Designing a minibinder against a Bifidobacterium WhiB family regulator

The target, a WhiB family transcriptional regulator from Bifidobacterium, has this sequence: MGIKRASCAELEKRNPHIADVLWHQAEEGGRRSPKAVDLAIMICMSCPLRMECLADSIANVFDDESIYGGMGRRERQTIAGIMENDGVHARRRDGVDPDKRRLAALEWLRAHRPIVDQVTSMRREYWREDYRKRKARARQAEPVSA

The starting binder, 64 residues long, has this one: MIDDVLDAVADEVEESSPDPASQLAFLERHLARYFDENAGKLSPREREDIASLIVFFNELVSRQ

Backbone model:
């Protein structure tokens, strides 16, 4: 016994369909559900491997829209840019071992938890606001009925 | 569809504690209640998805 699994990997093993809906894609060919995204973020915030997952995604420069460590692609780009301003160049691939880049990112993330949490919280508020806007537009589009 | 289930419980979760562990416990309880009240209306896929989430959240809460 020695290897912890990410919370999303545990759910994926149990039910690949619902894990795909939460972290990758809500519907075939459709946009992600804001509620599914928010749930995935909430689960990642409790994940024992949150920072490892995030560091791995930054070091390997994952550019898809999946959620890693509670962050979508835009948030991952933001946090990677912030650490680069501090001198941690985790996305730089020229000549540097990916494992060394991942470790450097991981150390930075653990040392800057408040920044990571702030970026994650802003993402959750964005999706909650988007949901409210969609509901408001749907109510305005409905005809007044008797 | 799982979106409809998440909609049914989402407002209750947002009003709960900001603590993620407490939100997961709250979500597990509301999903379990939803499942008990609506099992006959759910498709086999929906039942499997919801049951998986309930077990999964229960395990996560137990590790807190």
């Amino acid at each position: 016994m020695g290897i912890k699994r990410a919370s999303c990997a545990e759910l994926e093993k149990r039910n690949p369909h619902i894990a795909d809906v939460l972290w990758h894609q809500a519907e075939e060919g459709g946009r992600r559900s804001p509620k599914a995204v928010d749930l995935a973020i909430m689960i990642c915030m409790s994940c024992p491997l949150r920072m490892e997952c995030l560091a791995d995604s930054i070091a390997n420069v994952f550019d898809d829209e999946s959620i890693y460590g509670g962050m979508g692609r835009r948030e991952r780009q933001t946090i990677a840019g912030i650490m680069e301003n501090d001198g941690v160049h985790a996305r730089r691939r020229d000549g540097v071992d990916p494992d060394k880049r991942r470790l450097a990112a991981l150390e930075w993330l653990r040392a800057h938890r408040p920044i990571v949490d702030q970026v994650t919280s802003m993402r959750r508020e964005y999706w909650r606001e988007d949901y409210r806007k969609r509901k408001a537009r749907a109510r305005q589009a409905e005809p007044v009925s008797a | 569809m799982i979106d409809d289930v998440l909609d049914a419980v989402a407002d209750e979760v947002e009003e709960s504690s900001p603590d993620p562990a407490s939100q997961l416990a709250f979500l597990e309880r509301h999903l379990a209640r939803y499942f008990d009240e609506n099992a006959g209306k759910l498709s086999p896929r929906e039942r499997e998805d919801i049951a998986s989430l309930i077990v999964f959240f229960n395990e996560l809460v137990s590790r807190q």

The site combines nonpolar residues on the target's helices (L11, I18, L39, M42, I43) with charged and polar neighbours, including R14, K35, Y131 and a loop running from E28 to S33. The binder's first helix lies along target I18, S33, K35 and Y131, its second meets L39, M42 and M45, and its third covers the stretch from S7 to I18 as well as I43.

All structures and binding changes here are computed, and none has been confirmed by measurement. Each trial mutates the binder that is the current lead, beginning with the starting design.

Trial 1 makes L53V, and predicted binding deteriorates against the current lead. Binder L53, in the third helix, rests against target L11 and I18. Valine is a carbon shorter and reaches only I18, so it probably leaves this nonpolar patch underfilled.

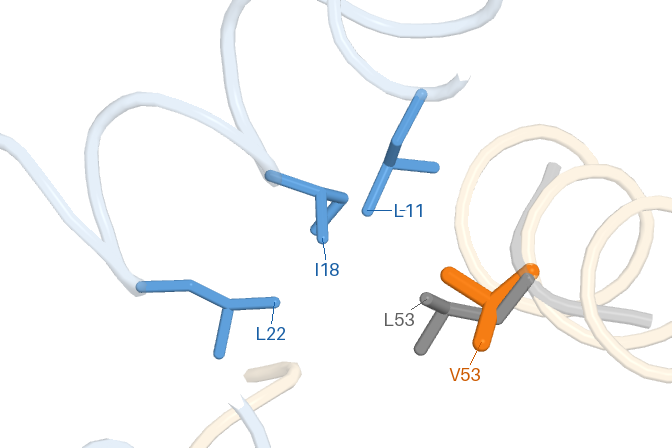
L53V beside target L11, I18 and L22, with the old side chain gray, the new one orange and target residues blue. Throughout, dashed lines are the polar contacts of just the one model drawn; some don't hold up in repeat predictions, and the text doesn't count them.

Upon L53Q in trial 2, the complex is predicted to form far less readily. The variant cannot be placed reliably on the target, so its contacts are unknown. A likely reason is that a polar amide gives up water to sit by target L11 and I18, whose side chains offer no hydrogen bonds in return.

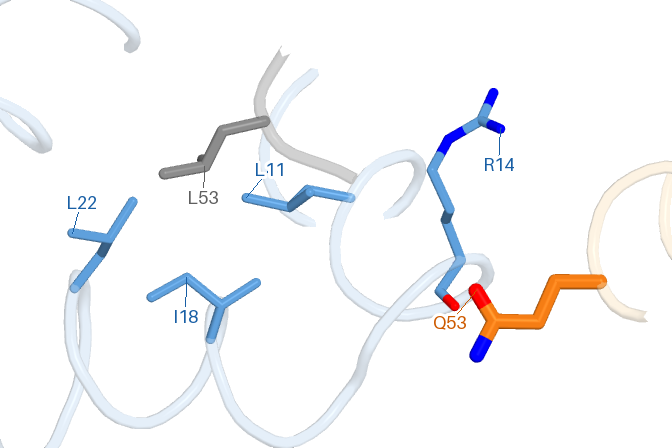
L53Q laid onto the earlier design's pose, with target L11, R14, I18 and L22.

The L60N variant of trial 3 is expected to bind about as well as the current lead. Binder L60, late in the third helix, only grazes target S7 and I43, and asparagine still brushes S7. A polar residue seems to cost little at this margin of the interface.

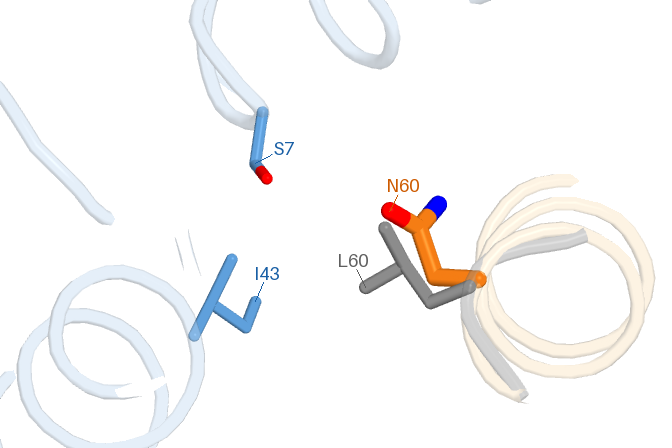
L60N with target S7 and I43.

Trial 4 makes E59V, and predicted binding holds steady. Binder E59 loses its salt bridge to target R14, and valine finds no lasting partner. The bridge may be worth little, as is common for exposed ion pairs, or new links elsewhere, such as binder D3 to target R134, may compensate.

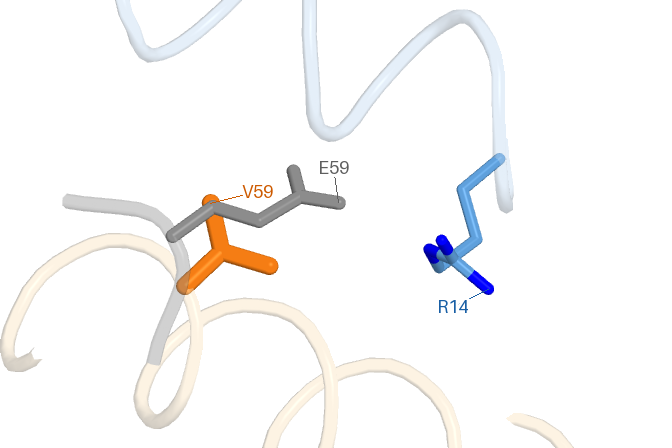
E59V with target R14.

Upon D3I and E14Q in trial 5, the complex is predicted to form far more readily, and this variant becomes the current lead. Binder D3 hydrogen-bonds to target S33 but sits close to the like charge of E27. Isoleucine removes that repulsion, nestles against the target loop at E28, R31, R32 and S33, and makes a backbone hydrogen bond to E28. Binder D4 also gains a salt bridge to target R31.

Further along the first helix, binder E14 only skims target R128, whereas glutamine hydrogen-bonds to D38 and lies against R128 and Y131. Both mutations remove a negative charge near a target acid, so either or both could explain the gain.

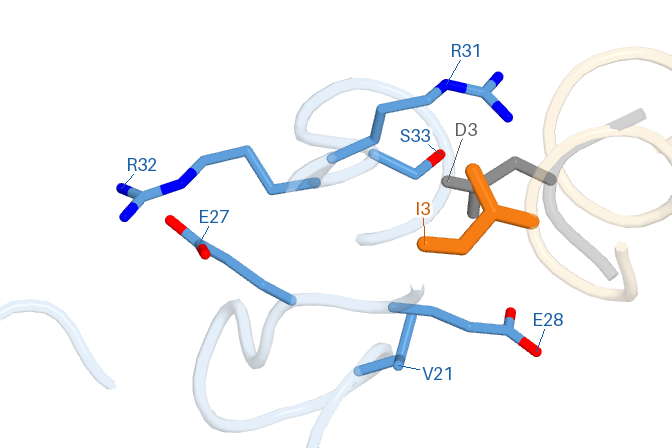
D3I with target V21, E27, E28, R31, R32 and S33, the old binder laid onto the new pose.

The L60V variant of trial 6 binds about equally, by prediction. In the current lead, binder L60 leans on target I43. Valine lets go of it at no evident cost, again suggesting that this position contributes little.

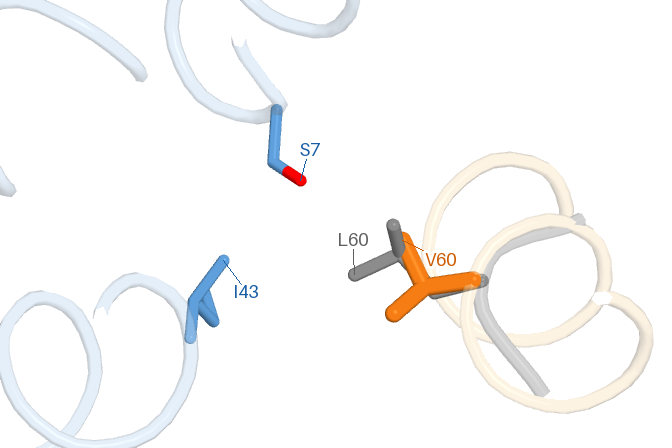
L60V with target S7 and I43.

Trial 7 makes M1S and D11S, and predicted binding stays level. At the binder's tip, serine exchanges methionine's contact with target E28 for a hydrogen bond to R31. In the first helix, D11 gives up salt bridges to target K35 and R134, while its replacement hydrogen-bonds to Y131. The new bonds may offset the losses, or neither position may matter much.

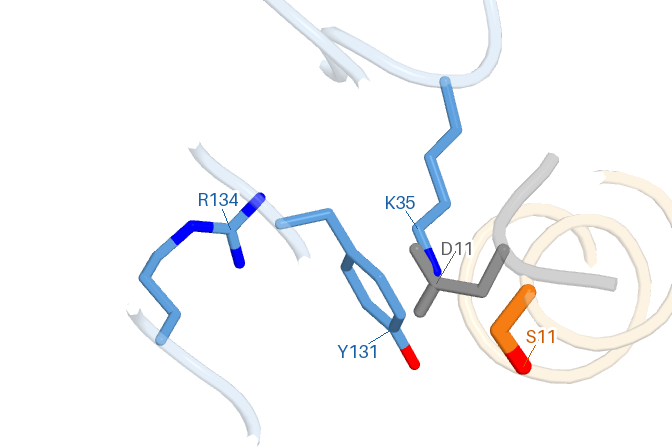
D11S with target K35, Y131 and R134.

Upon I3E and A8E in trial 8, the complex is predicted to form far less readily. Glutamate at binder position 3 keeps only target S33 from isoleucine's broad hold on the loop, and the bridge from binder D4 to target R31 disappears. Position 8 has no lasting target contact either way. That points to the acid returning near target E27 and E28, though A8E could also affect the binder's own helix.

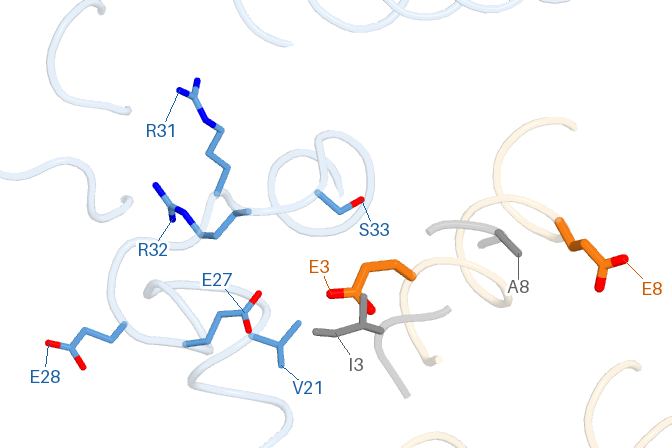
I3E and A8E with target V21, E27, E28, R31, R32 and S33.

The P20W and Q23E variant of trial 9 is expected to bind worse. Both positions are in the binder's second helix. Tryptophan trades proline's contact with target M45 for M42 and S46. Glutamate turns a hydrogen bond to target R124 into salt bridges with R124 and R128, but also approaches the acidic D38, which loses its hydrogen bond from binder Q14. Repulsion, the bulky ring or both may outweigh the new bridges.

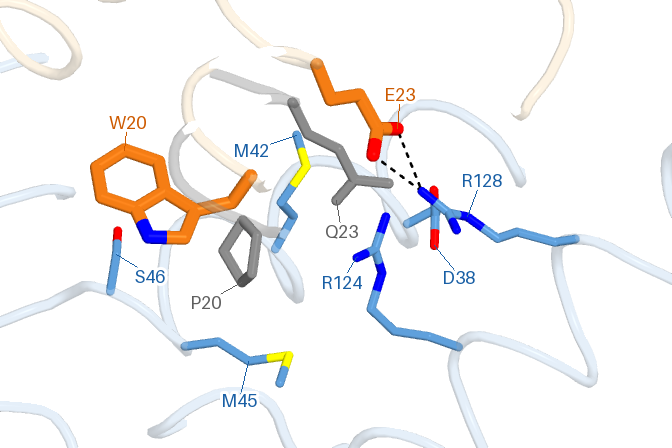
Q23E and P20W with target D38, M42, M45, S46, R124 and R128.

Trial 10 makes I2H, and predicted binding deteriorates sharply. Binder I2 sits against target I18, with its backbone hydrogen-bonded to E28. The more polar histidine only brushes H17 and I18, and the pose shifts, separating binder I3 from target E28 and binder D4 from target R31. This single mutation suggests that I2 anchors the start of the first helix.

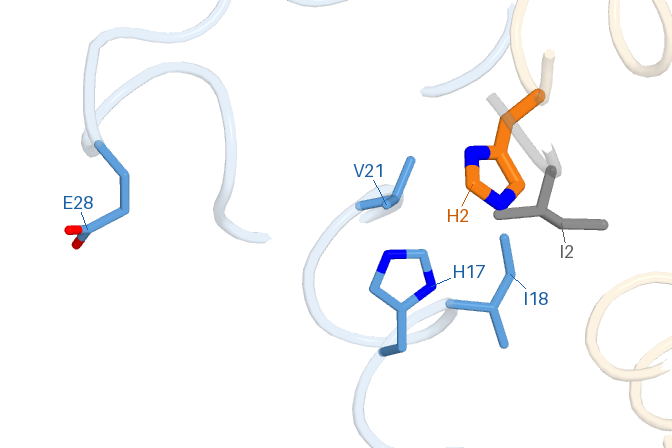
I2H with target H17, I18, V21 and E28.

Upon L60W in trial 11, the complex is predicted to form less readily. Tryptophan meets target S46 instead of I43, while binder L6, A10 and D11 lose contacts in the first helix. Since asparagine and valine are tolerated here, the likely trouble is a large ring nudging the binder out of place.

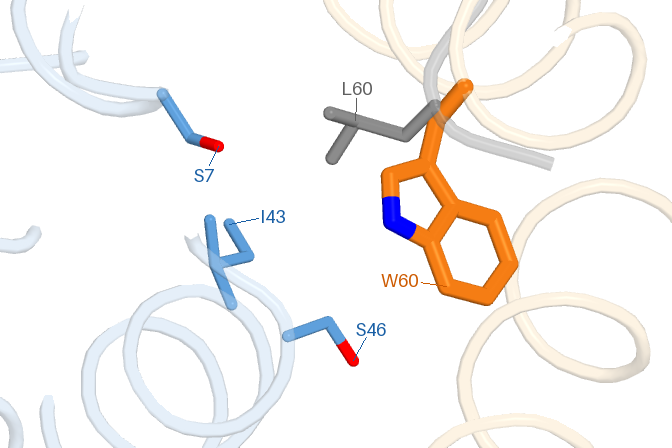
L60W with target S7, I43 and S46.

The V13I variant of trial 12 binds about equally, by prediction. Binder V13, in the first helix, rests on target L39. Isoleucine skims D38, L39, M42 and R124 without settling against any, so the extra carbon appears to add nothing.

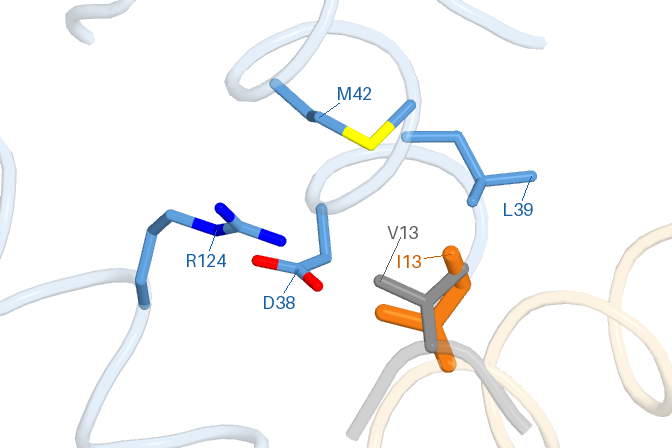
V13I with target D38, L39, M42 and R124.

Trial 13 makes L6I and V9E, and predicted binding declines. Binder L6 fits against target L22 and A36, while isoleucine, which branches nearer the backbone, only grazes L39. Glutamate at position 9 loses valine's light contact with that same leucine, and binder I3 slips away from target E28 and S33. Either the altered shape or a charge beside a nonpolar patch could be responsible.

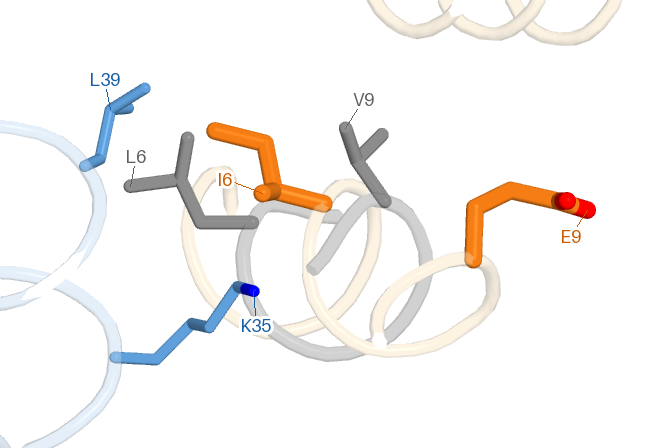
L6I and V9E with target K35 and L39, the old binder laid onto the new pose.

Upon L27V in trial 14, the complex is predicted to form more readily, and the variant becomes the current lead. Binder L27, in the second helix, presses against target L39 and M42, which valine touches only lightly, and binder I2 gains contact with target E28. The smaller residue may let the helices settle better, but the contacts do not really explain the improvement.

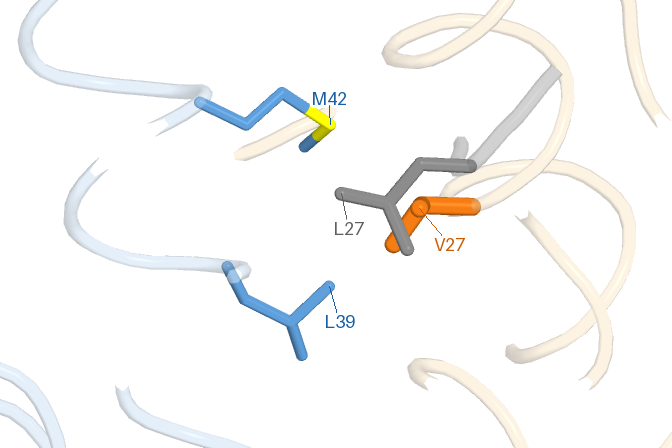
L27V with target L39 and M42.

The I2N and I3Q variant of trial 15 is expected to bind far worse. Asparagine loses binder I2's hold on target I18 and E28, and glutamine merely brushes V21 and S33 where I3 lay along the loop. Binder D4's bridge to target R31 goes too. Neither amide is charged, which suggests that this end of the helix needs nonpolar surface as well as freedom from repulsion.

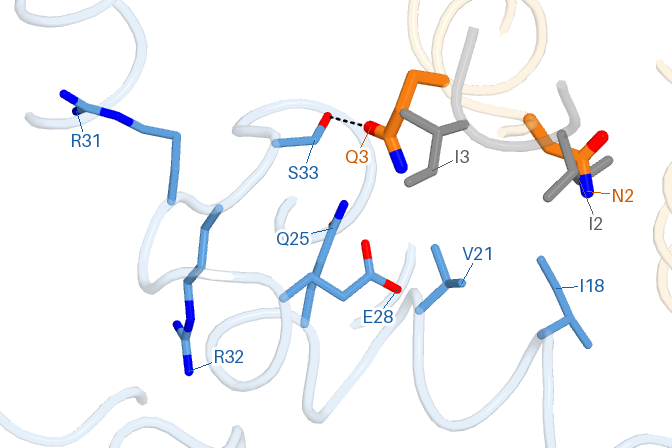
I3Q and I2N with target I18, V21, Q25, E28, R31, R32 and S33.

Trial 16 makes D7E and L60V, and predicted binding improves, so both pass into the current lead. Glutamate in the binder's first helix keeps aspartate's salt bridge to target R31, hydrogen bond to S33 and contact with K35, and its longer chain also lies against S33. Nearby, binder M1 reaches target G29 and binder I3 reaches V21. Valine at 60 again releases target I43. Because L60V alone made no difference in an earlier lead, D7E is the likelier source of the gain.

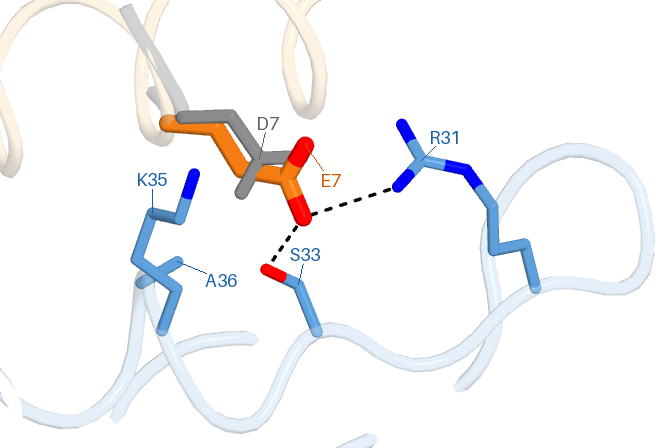
D7E with target R31, S33, K35 and A36.

Upon I3Y and F57A in trial 17, the complex is predicted to form far less readily. Tyrosine keeps target V21 and S33 but loses R31 and R32, and binder M1 and D4 also part from the loop. In the third helix, alanine cannot reach target I43 as F57 does. Two separate parts of the interface suffer, so the loss cannot be assigned to one.

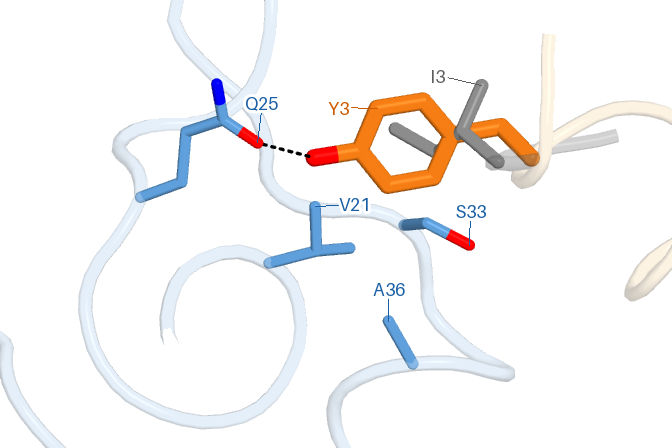
I3Y with target V21, Q25, S33 and A36, the old binder laid onto the new pose.

The R45H and L53F variant of trial 18 binds worse, by prediction. In the binder's third helix, histidine loses R45's faint contact with target H17 and E28. Phenylalanine keeps target L11 and I18 and adds L22, yet that wider reach brings no net benefit. The rigid ring may fit less comfortably than leucine, although R45H could share the cost.

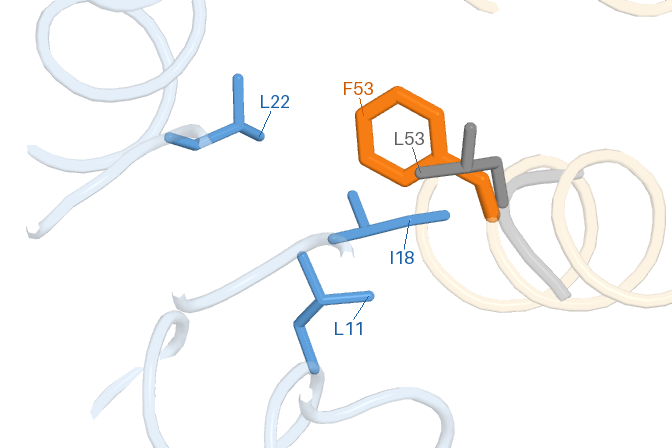
L53F with target L11, I18 and L22.

Trial 19 makes L6M and E7Q, and predicted binding deteriorates sharply. Methionine retains binder L6's partners, target L22 and L39. Glutamine loses the salt bridge to target R31 and the hydrogen bond to S33, bonding to Y131 instead, and binder I3 comes away from target R31 and R32. The lost charge is the more visible explanation, but methionine's flexibility may contribute.

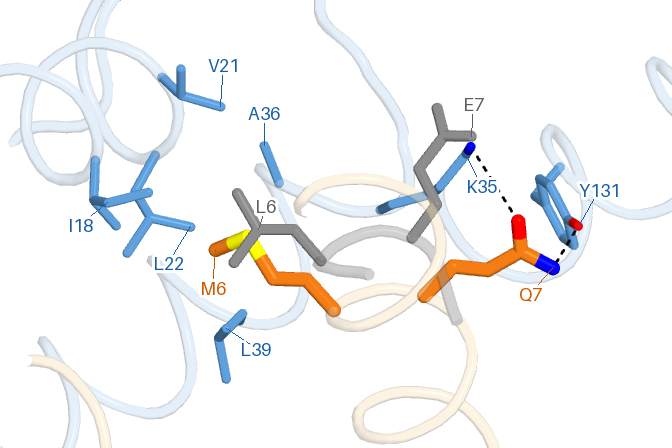
E7Q and L6M with target I18, V21, L22, K35, A36, L39 and Y131.

The best design overall is the one from trial 16, carrying D3I, D7E, E14Q, L27V and L60V. It is predicted to bind far better than the start, with a confidently modelled interface, and its sequence is: MIIDVLEAVADEVQESSPDPASQLAFVERHLARYFDENAGKLSPREREDIASLIVFFNEVVSRQ

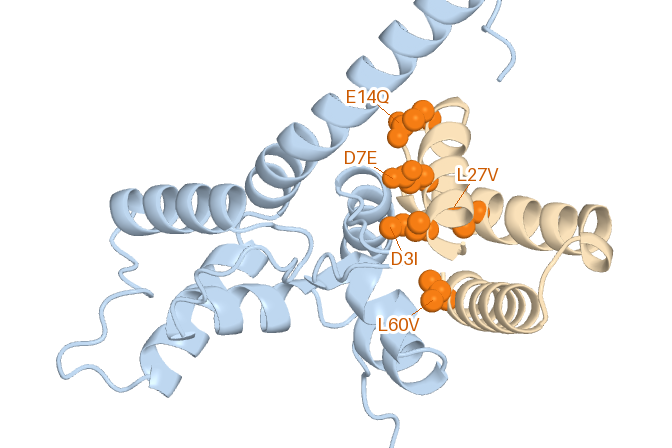
The whole final complex, with the target pale blue, the binder pale orange and side chains that differ from the start as orange spheres.

For this target, the predictions favor a first helix held closely against the E28 to S33 loop. That means isoleucine at binder positions 2 and 3, leucine at 6, and acids facing target R31, with glutamate preferred at 7. The neutral Q14 beside target R128 and Y131 belongs to the best design, though it is never tested alone. In the second helix, valine suits position 27 better than leucine. In the third, leucine at 53 is the best fit tried for target L11 and I18, with F56 and F57 covering I43 nearby.

The predictions disfavor polar residues at binder positions 2, 3 and 53, a shorter side chain at 53 and a bulky ring at 60. More tentatively, they disfavor acids near target E27, E28 or D38. Positions 13, 59 and 60 tolerate the modest substitutions tried. Across the site, a well-fitted side chain appears to count for more than simply adding contacts or salt bridges.